Engineer: The target is the class three stress gene repressor from Negativicutes.

Target sequence: MSNIADLIEDYILRRLAAEQNRKVELKRSDIADEISCAPSQISYVLSTRFTQDKGFVVESRRGLGGFIRIGRVPLQDLIYQDILAKINTETTFDDFRNIIHYLYKREIIKKREAALMLQTISVVFDKLKPDDRVELMKSLILTLANFA

Starting minibinder: SKEELEKDIEKAVALLEKLGKYSPDDKESIEKLIALAKSIPDIPDDPDALDKVFSEMVTEINKILKSKKLSTKALAYLMAAIIIISRIFDRLIN

The two are predicted to dock like this:
Amino acid sequence: MSNIADLIEDYILRRLAAEQNRKVELKRSDIADEISCAPSQISYVLSTRFTQDKGFVVESRRGLGGFIRIGRVPLQDLIYQDILAKINTETTFDDFRNIIHYLYKREIIKKREAALMLQTISVVFDKLKPDDRVELMKSLILTLANFA
Amino acid sequence: SKEELEKDIEKAVALLEKLGKYSPDDKESIEKLIALAKSIPDIPDDPDALDKVFSEMVTEINKILKSKKLSTKALAYLMAAIIIISRIFDRLIN
């Protein structure tokens, strides 16, 4: 048994899959006609099931005359978000080196970036308190994400 | 693009200027880095010339990293500048 929110979600996912999970533009009126739903039900589904932490980017204009533009969050951004969530006061230099090596192997960062980041961190890591290590490592990852 | 290069250089210089506020003992090396960053558009399109300037920048970065008073804030500015500079040279060489 599917409720109205499940039907809306399934419709959007099918349309996104038809565009190879890239980016799709949908009219709210088309959703409402297909599912027989209210605009508020569409907004509810977008705000709860098509969120950035679930891998989506949504631009929408409310009302039946509005549009919904939905795409997948780029894999690179998801990788950075996962890394940021895992860095904590117990993260070792070896853990960070493995993170940088992973980014390099995925071709997300290049050789010069990887080498200089590891060289710089290796000089200062043991001199920093654990909270300062976390701050520096997270700042570095955020810098990569923002200057990619 | 030339406009993209100039924007990235401006970002790197701004970060290095902020680093100078937090690491006054490293002023000489920071000023050399700023001068080298500003010289990037004038470097001949030649791998050896590019590598020479990059190596000079790495030398100055290493001097700053040896500083005994390098705060976490200064490290963050230096790391951000390093990332931008590294990406500039990766684009110029590739």

Analyst: All structures and outcomes here are computed predictions about the interface, not measurements.

Engineer: What do the binder mutations Phe54→Tyr and Arg87→Glu do?

Analyst: They give a predicted loss, with no reliable placement on the target. In the parent sequence, Phe54 on helix 3 lies against target Arg112, while Arg87 on helix 4 forms a salt bridge with target Glu113 and hydrogen bonds to the backbone of Leu144 and Phe147. Glutamate probably repels Glu113, though the mutations are not separated.

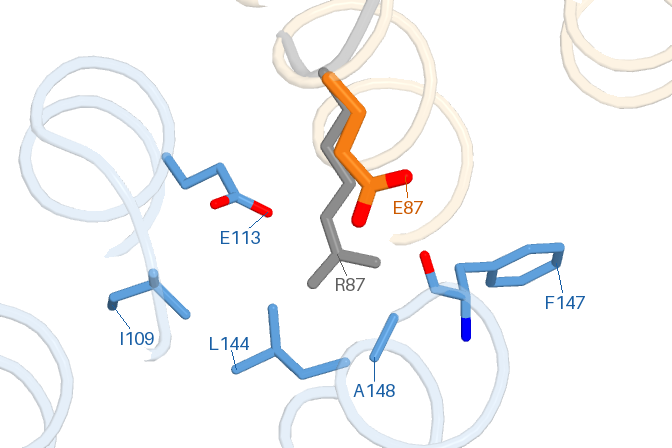
Arg87→Glu is overlaid on the parent pose near target Glu113 and Phe147, with the old side chain gray, the new one orange and target residues blue. Each close-up shows one of several predicted models, with close polar atoms joined by dashes; the description keeps to bonds found in a majority of the models.

Engineer: What about Ala76→Ile, Met79→Ser and Arg87→His, all on helix 4?

Analyst: This variant is predicted to be beneficial and becomes the parent sequence. Ile76 fits against target Glu135, Leu136 and Ser139, a surface alanine only grazes. Ser79 keeps target Leu140 but gives up methionine's contacts with Met117, Thr120 and Ile121. His87 hydrogen bonds to target Glu113 in place of the salt bridge and still touches Phe147. The added packing at 76 may outweigh the losses, but no mutation can take sole credit.

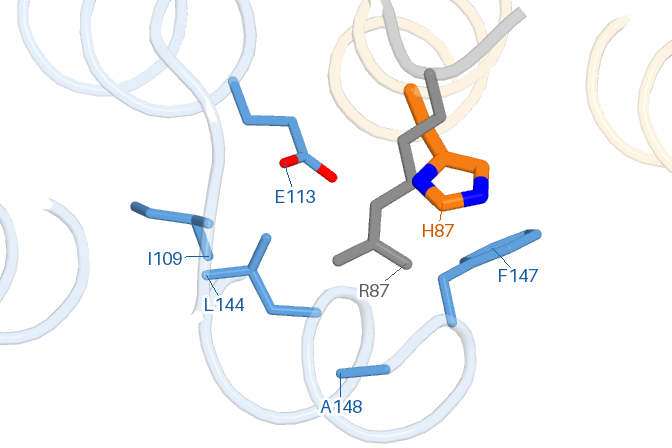
Arg87→His is shown with target Glu113, Leu144 and Phe147.

Engineer: How do Phe54→Trp and Leu65→Phe fare on helix 3?

Analyst: The predicted loss is large. In the parent sequence, Phe54 rests on target Arg112 and Leu116, and Leu65 on target Thr120. Bulkier side chains might hold the helices apart, but there is no dependable model of the complex to confirm it.

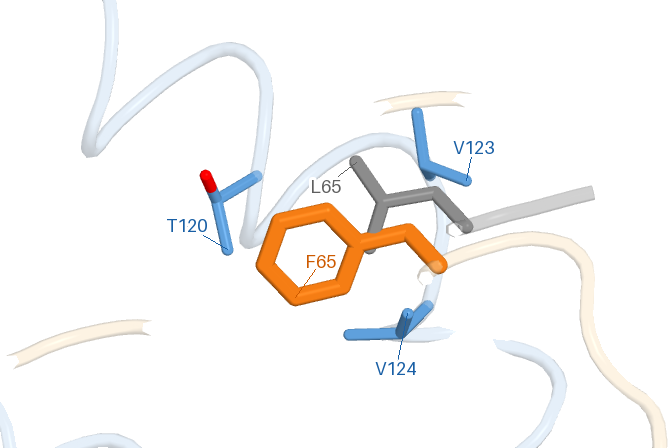
Leu65→Phe appears beside target Thr120, Val123 and Val124.

Engineer: And Leu75→Arg with Ser79→Leu?

Analyst: That pair is predicted to be strongly deleterious, leaving the binder's position uncertain. Leu75 on helix 4 meets target Val124 and Leu128, and Ser79 meets target Leu140. Burying arginine's charge in this hydrophobic patch is a likely cost, although Leu79 may contribute.

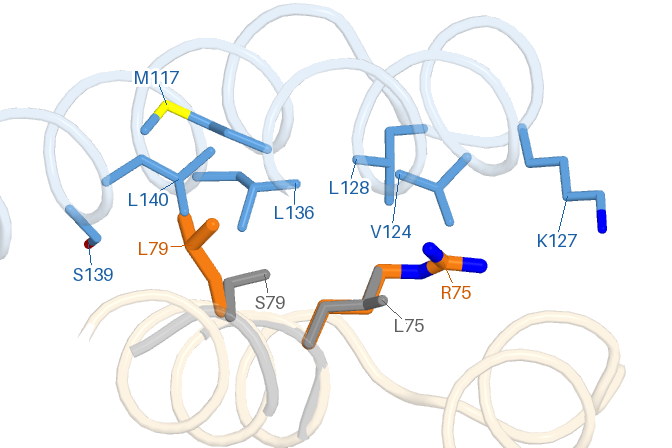
Ser79→Leu and Leu75→Arg are overlaid on the parent pose near target Val124, Leu128 and Leu140.

Engineer: What comes of Val58→Asn and Ile76→Val?

Analyst: A large predicted loss, without a trustworthy pose. Val58 on helix 3 contacts target Leu116, a poor partner for a polar amide. Valine at 76 is one carbon smaller than isoleucine and may cover target Leu136 less well. Either could be responsible.

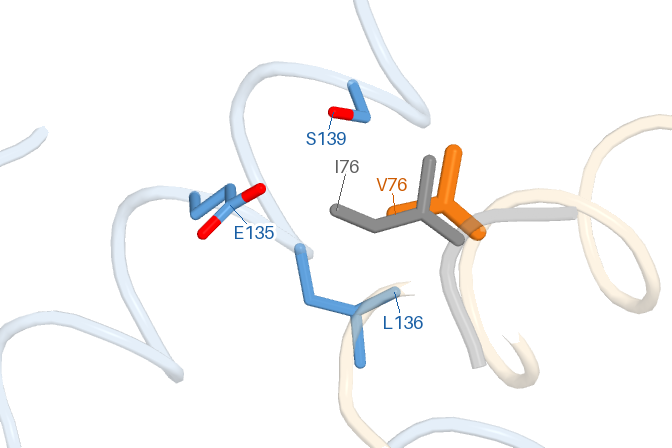
Ile76→Val is drawn with target Glu135, Leu136 and Ser139.

Engineer: What if Ile76→Leu comes with Ser86→Asn?

Analyst: The variant is predicted to be highly deleterious, and no clear binding arrangement emerges. Leucine keeps isoleucine's size but branches differently, which could spoil the fit at target Leu136. Farther along helix 4, Ser86 sits against target Arg112 and Glu113, where asparagine may be cramped.

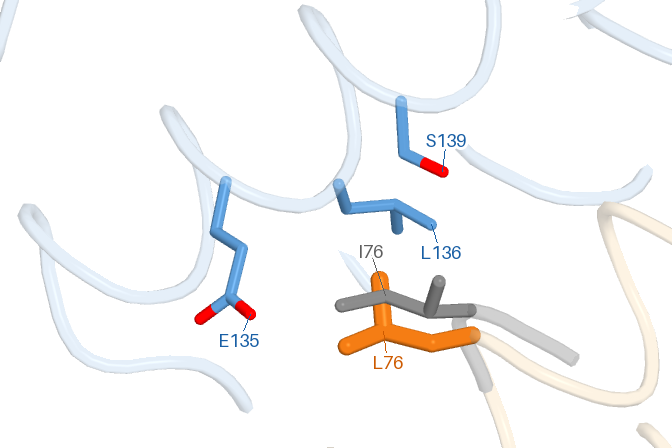
Ile76→Leu is shown beside target Glu135, Leu136 and Ser139.

Engineer: How about Lys11→Ile and Ile83→Met?

Analyst: Together they bring a large predicted loss and an unresolved pose. Lys11 on helix 1 has no consistent target contact in the parent sequence, whereas Ile83 on helix 4 nestles among target Met117, Leu140, Thr143 and Leu144. Methionine could disturb that packing, or Ile11 could affect the binder's own fold.

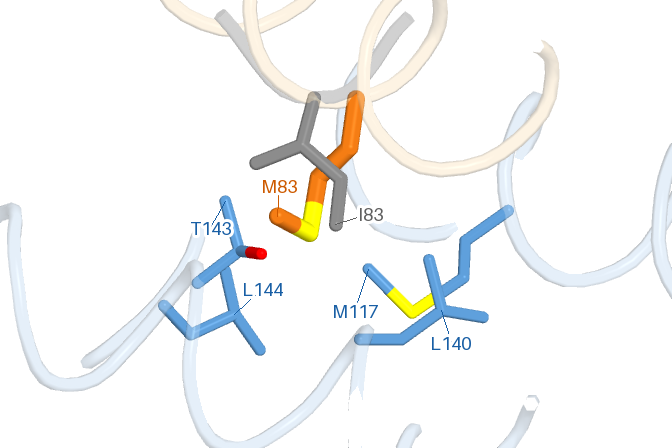
Ile83→Met appears among target Met117, Leu140, Thr143 and Leu144.

Engineer: What happens with Asn62→Thr and His87→Met?

Analyst: This is predicted to be neutral, so the parent sequence stays. Thr62 on helix 3 preserves asparagine's hydrogen bond to target Gln119. Met87 lacks histidine's hydrogen bond to target Glu113 but lies against Glu113, Leu144 and Phe147, so packing may compensate for the polar contact.

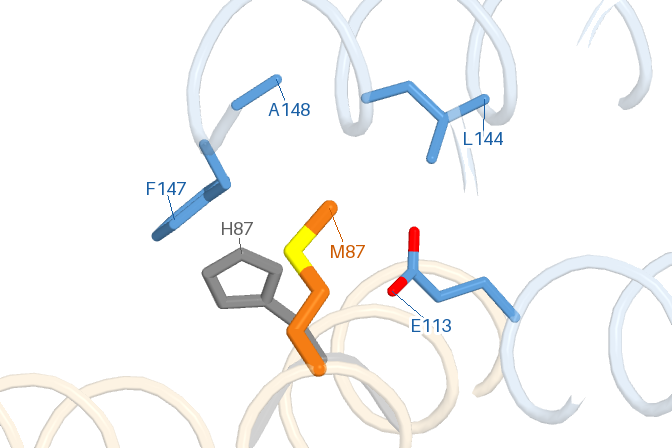
His87→Met is drawn with target Glu113, Leu144 and Phe147.

Engineer: And Lys11→Ile, Ile61→Lys and Asp90→Asn?

Analyst: They are predicted to be strongly deleterious, with no credible docking. Asp90 on helix 4 forms a salt bridge with target Arg112 and hydrogen bonds to the backbone of Arg112 and Glu113. Asparagine removes the charge that probably anchors this spot. Neither Lys11 nor Ile61 on helix 3 steadily touches the target, so any effect from them may be indirect.

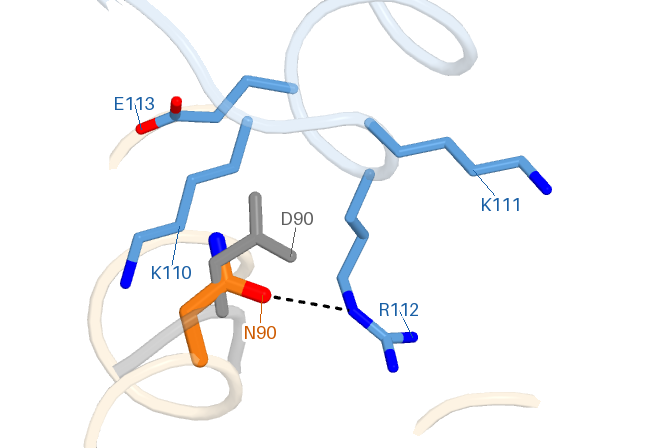
Asp90→Asn is shown near target Lys110, Arg112 and Glu113.

Engineer: What do Ile82→Met, Ile83→Leu and Ser86→Thr do on helix 4?

Analyst: The result is a predicted loss. Locally, Met82 adds target Thr120 to its Leu116 contact, Leu83 adds target Phe147, and Thr86 keeps serine's partners. Elsewhere, binder Phe54 and Val58 lose target Leu116, and binder Asp90 loses its hydrogen bond to the Arg112 backbone. Reshaping helix 4 may come at the expense of helix 3's fit.

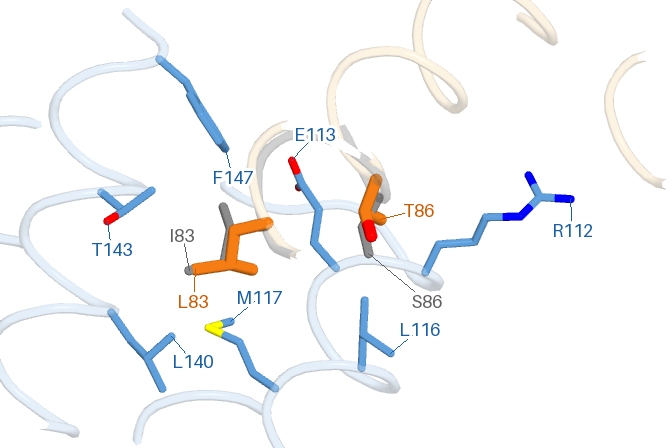
Ile83→Leu and Ser86→Thr appear with target Arg112, Leu116, Met117 and Phe147.

Engineer: How does the variant with Ala80→Asp, Ile83→Met and Ile93→Ser compare?

Analyst: It is predicted to be deleterious. On helix 4, Asp80 hydrogen bonds to target Ser139 and Thr143, where alanine hardly reaches, and Ser93 replaces packing against target Arg112 with a hydrogen bond. Met83 trades target Leu144 for Leu116, and binder Ile76 loses Ser139. The new bonds may not repay the altered packing and the cost of stripping water from polar groups.

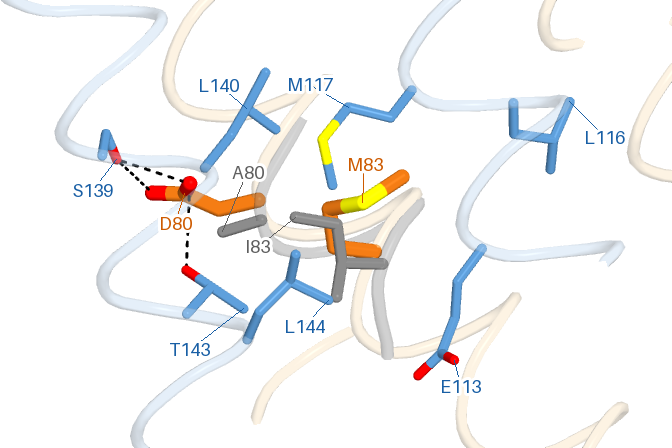
Ile83→Met and Ala80→Asp are drawn with target Leu116, Ser139, Thr143 and Leu144.

Engineer: What about Leu65→Lys, Ser79→Thr and Ile84→Thr?

Analyst: A large predicted loss follows, and the complex cannot be modelled reliably. In the parent sequence these positions touch target Thr120, Leu140 and Phe147, respectively. Replacing two hydrophobic side chains with a charged one and a smaller polar one plausibly undermines packing on both helices.

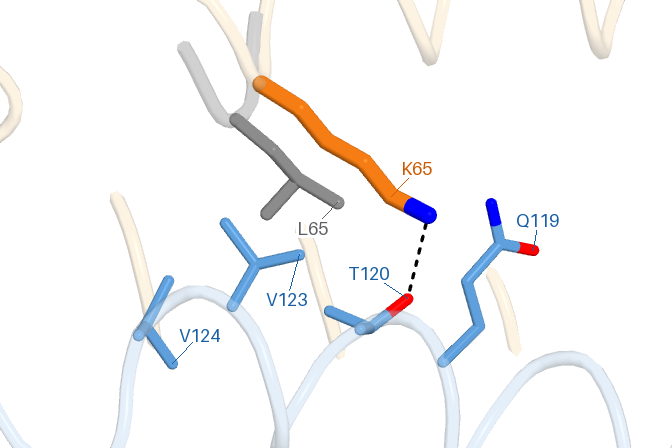
Leu65→Lys is shown near target Gln119, Thr120 and Val123.

Engineer: And Asp51→Glu, Ala80→Trp and Ile83→Thr?

Analyst: That combination is a predicted loss. Glu51 on helix 3 retains the salt bridge to target Arg112, and Trp80 adds packing and hydrogen bonds at target Ser139 and Thr143. Thr83, however, no longer reaches target Leu140 and brings a hydroxyl into a mostly hydrophobic site, which may explain the result.

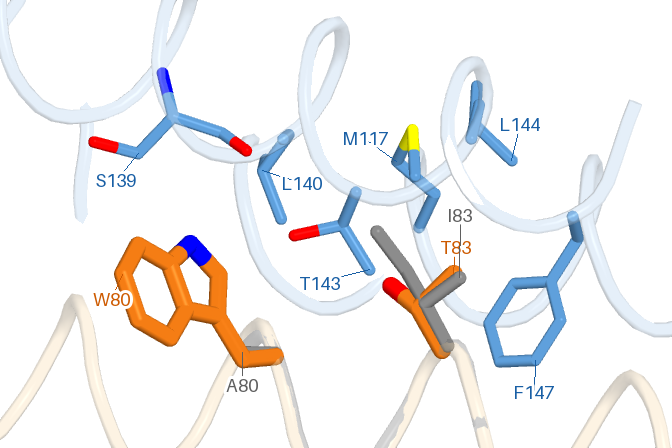
Ile83→Thr and Ala80→Trp appear with target Met117, Ser139, Leu140 and Thr143.

Engineer: What comes of Val58→Leu and Thr72→Phe?

Analyst: A predicted gain, and both mutations are carried forward. Thr72 on helix 4 hydrogen bonds to target Asp132; phenylalanine gives up that bond but spreads across target Leu128, Asp132, Glu135 and Leu136. Leu58 stays on target Leu116, which binder Ser86 now also touches. Broader nonpolar coverage is a plausible cause, even as binder Ile76 and Ser79 lose some packing.

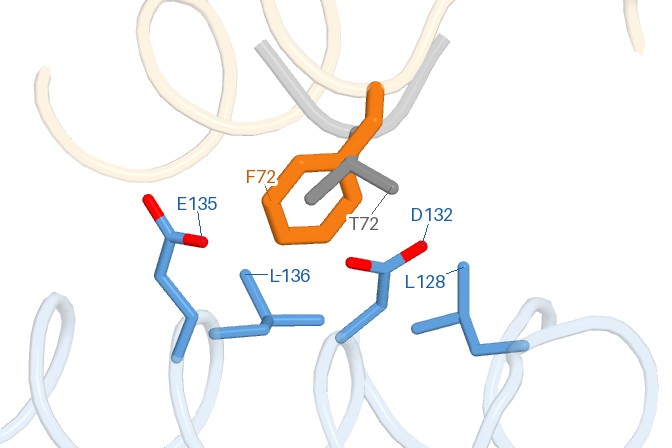
Thr72→Phe is drawn with target Leu128, Asp132, Glu135 and Leu136.

Engineer: How do Leu75→Met and Asp90→Pro fare?

Analyst: They are predicted to be severely deleterious, with no convincing bound pose. Proline cannot replace aspartate's salt bridge to target Arg112 or its hydrogen bonds to the target backbone, and it may distort helix 4. Flexible methionine might also fit target Val124, Leu128 and Leu136 less well than leucine.

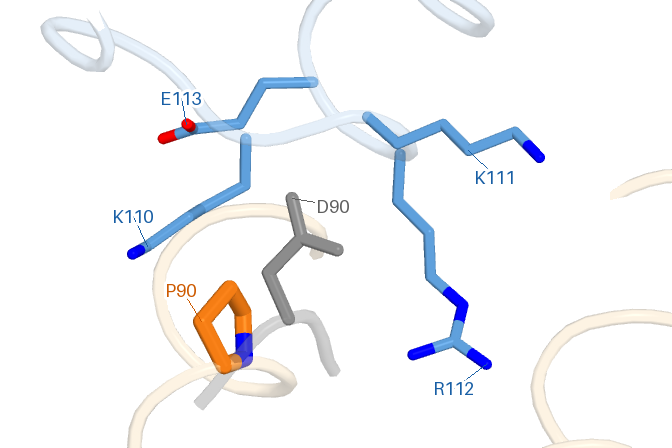
Asp90→Pro is shown beside target Lys110, Arg112 and Glu113.

Engineer: What happens with Phe54→Tyr and Ala80→Gln?

Analyst: The pair is predicted to be beneficial and joins the parent sequence. Tyr54 keeps target Arg112 but loses Leu116. Gln80 hydrogen bonds to target Ser139, whereas alanine only brushes Thr143, and a neutral amide may suit this polar spot. Tyrosine's presence here also suggests that Glu87 is the liability in the first variant, though the backgrounds differ.

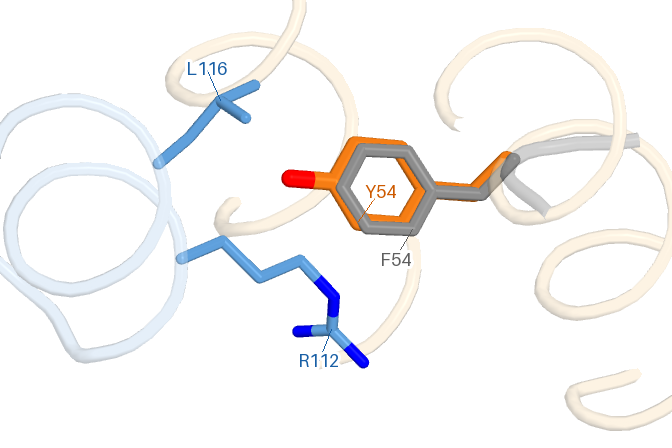
Phe54→Tyr appears with target Arg112 and Leu116.

Engineer: And Ser79→Ile, His87→Met and Asn94→Asp?

Analyst: These give a large predicted loss. Ile79 presses against target Thr120, Leu136 and Leu140, which serine only skims. Met87 drops the hydrogen bond to target Glu113, and the binder's terminal residue 94 stays marginal to target Lys110. Meanwhile, binder Ile76, Ile83 and Ser86 lose target Glu135, Leu144 and Arg112, respectively. Branching at 79 may shift helix 4, although that mutation is not isolated.

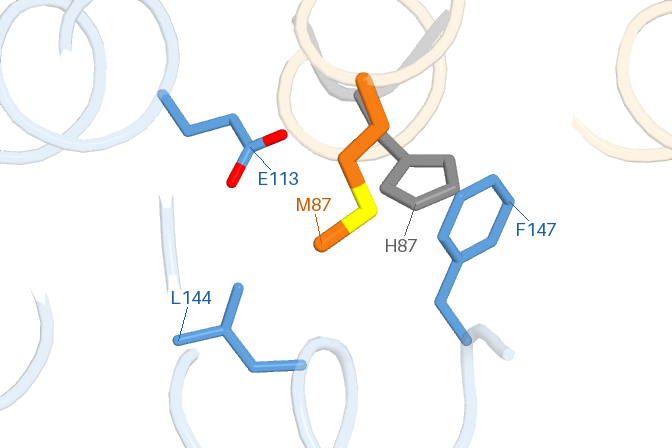
His87→Met is shown near target Glu113, Leu144 and Phe147.

Engineer: What do Asn62→Ser and His87→Tyr do?

Analyst: They are predicted to be deleterious. Ser62 loses the hydrogen bond to target Gln119, and Tyr87 lies against target Glu113 and Phe147 without histidine's hydrogen bond. Losing both polar links probably outweighs a new contact between binder Asp8 and target Phe147.

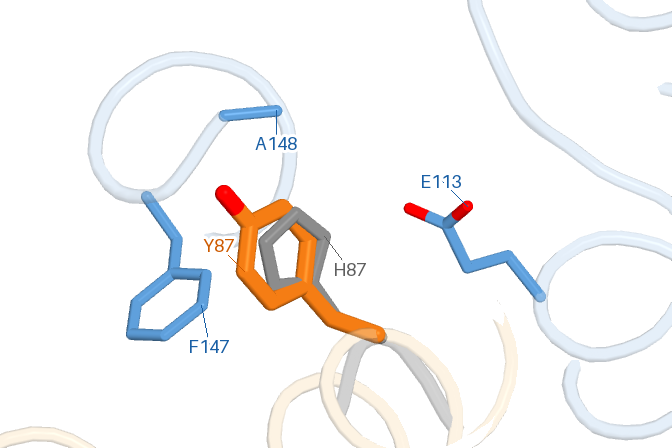
His87→Tyr is drawn with target Glu113, Phe147 and Ala148.

Engineer: Which design is best overall?

Analyst: The one carrying Phe54→Tyr, Val58→Leu, Thr72→Phe, Ala76→Ile, Met79→Ser, Ala80→Gln and Arg87→His. It shows a large predicted gain over the start, with a confidently modelled interface.

Final sequence: SKEELEKDIEKAVALLEKLGKYSPDDKESIEKLIALAKSIPDIPDDPDALDKVYSEMLTEINKILKSKKLSFKALIYLSQAIIIISHIFDRLIN

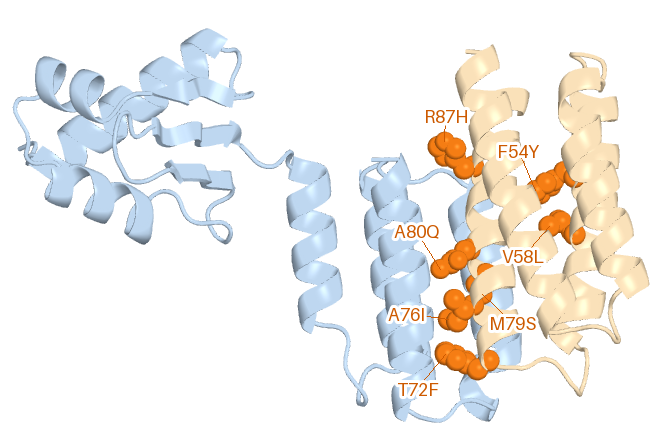
The whole final complex shows the target in pale blue and the binder in pale orange, with side chains that differ from the start as orange spheres.

Engineer: What does this target want from a binder?

Analyst: The predictions favor a hydrophobic stripe along helix 4, though mutations always come in groups, so individual preferences are inferences. Binder Phe72, Leu75 and Ile76 cover the patch around target Val124, Leu128 and Leu136. Ile83 fills the site between target Met117, Leu140 and Leu144, and Ile84 meets target Phe147. Alongside, binder Leu58 and Ile82 share target Leu116, Leu65 covers target Thr120, and tyrosine or phenylalanine at 54 rests on target Arg112.

Around that stripe, they favor matched polar groups: acids at binder 51 and 90 for target Arg112, and hydrogen-bonding side chains such as Asn62 for target Gln119, Gln80 for target Ser139 and His87 for target Glu113.

They disfavor variants that put charged or polar residues at binder 58, 65, 75, 83 or 84, place an acid at 87, or remove Asp90. Shape also seems to matter: every variant replacing Ile76, Ser79 or Ile83 is a predicted loss, even when the new side chain is similar or adds contacts of its own.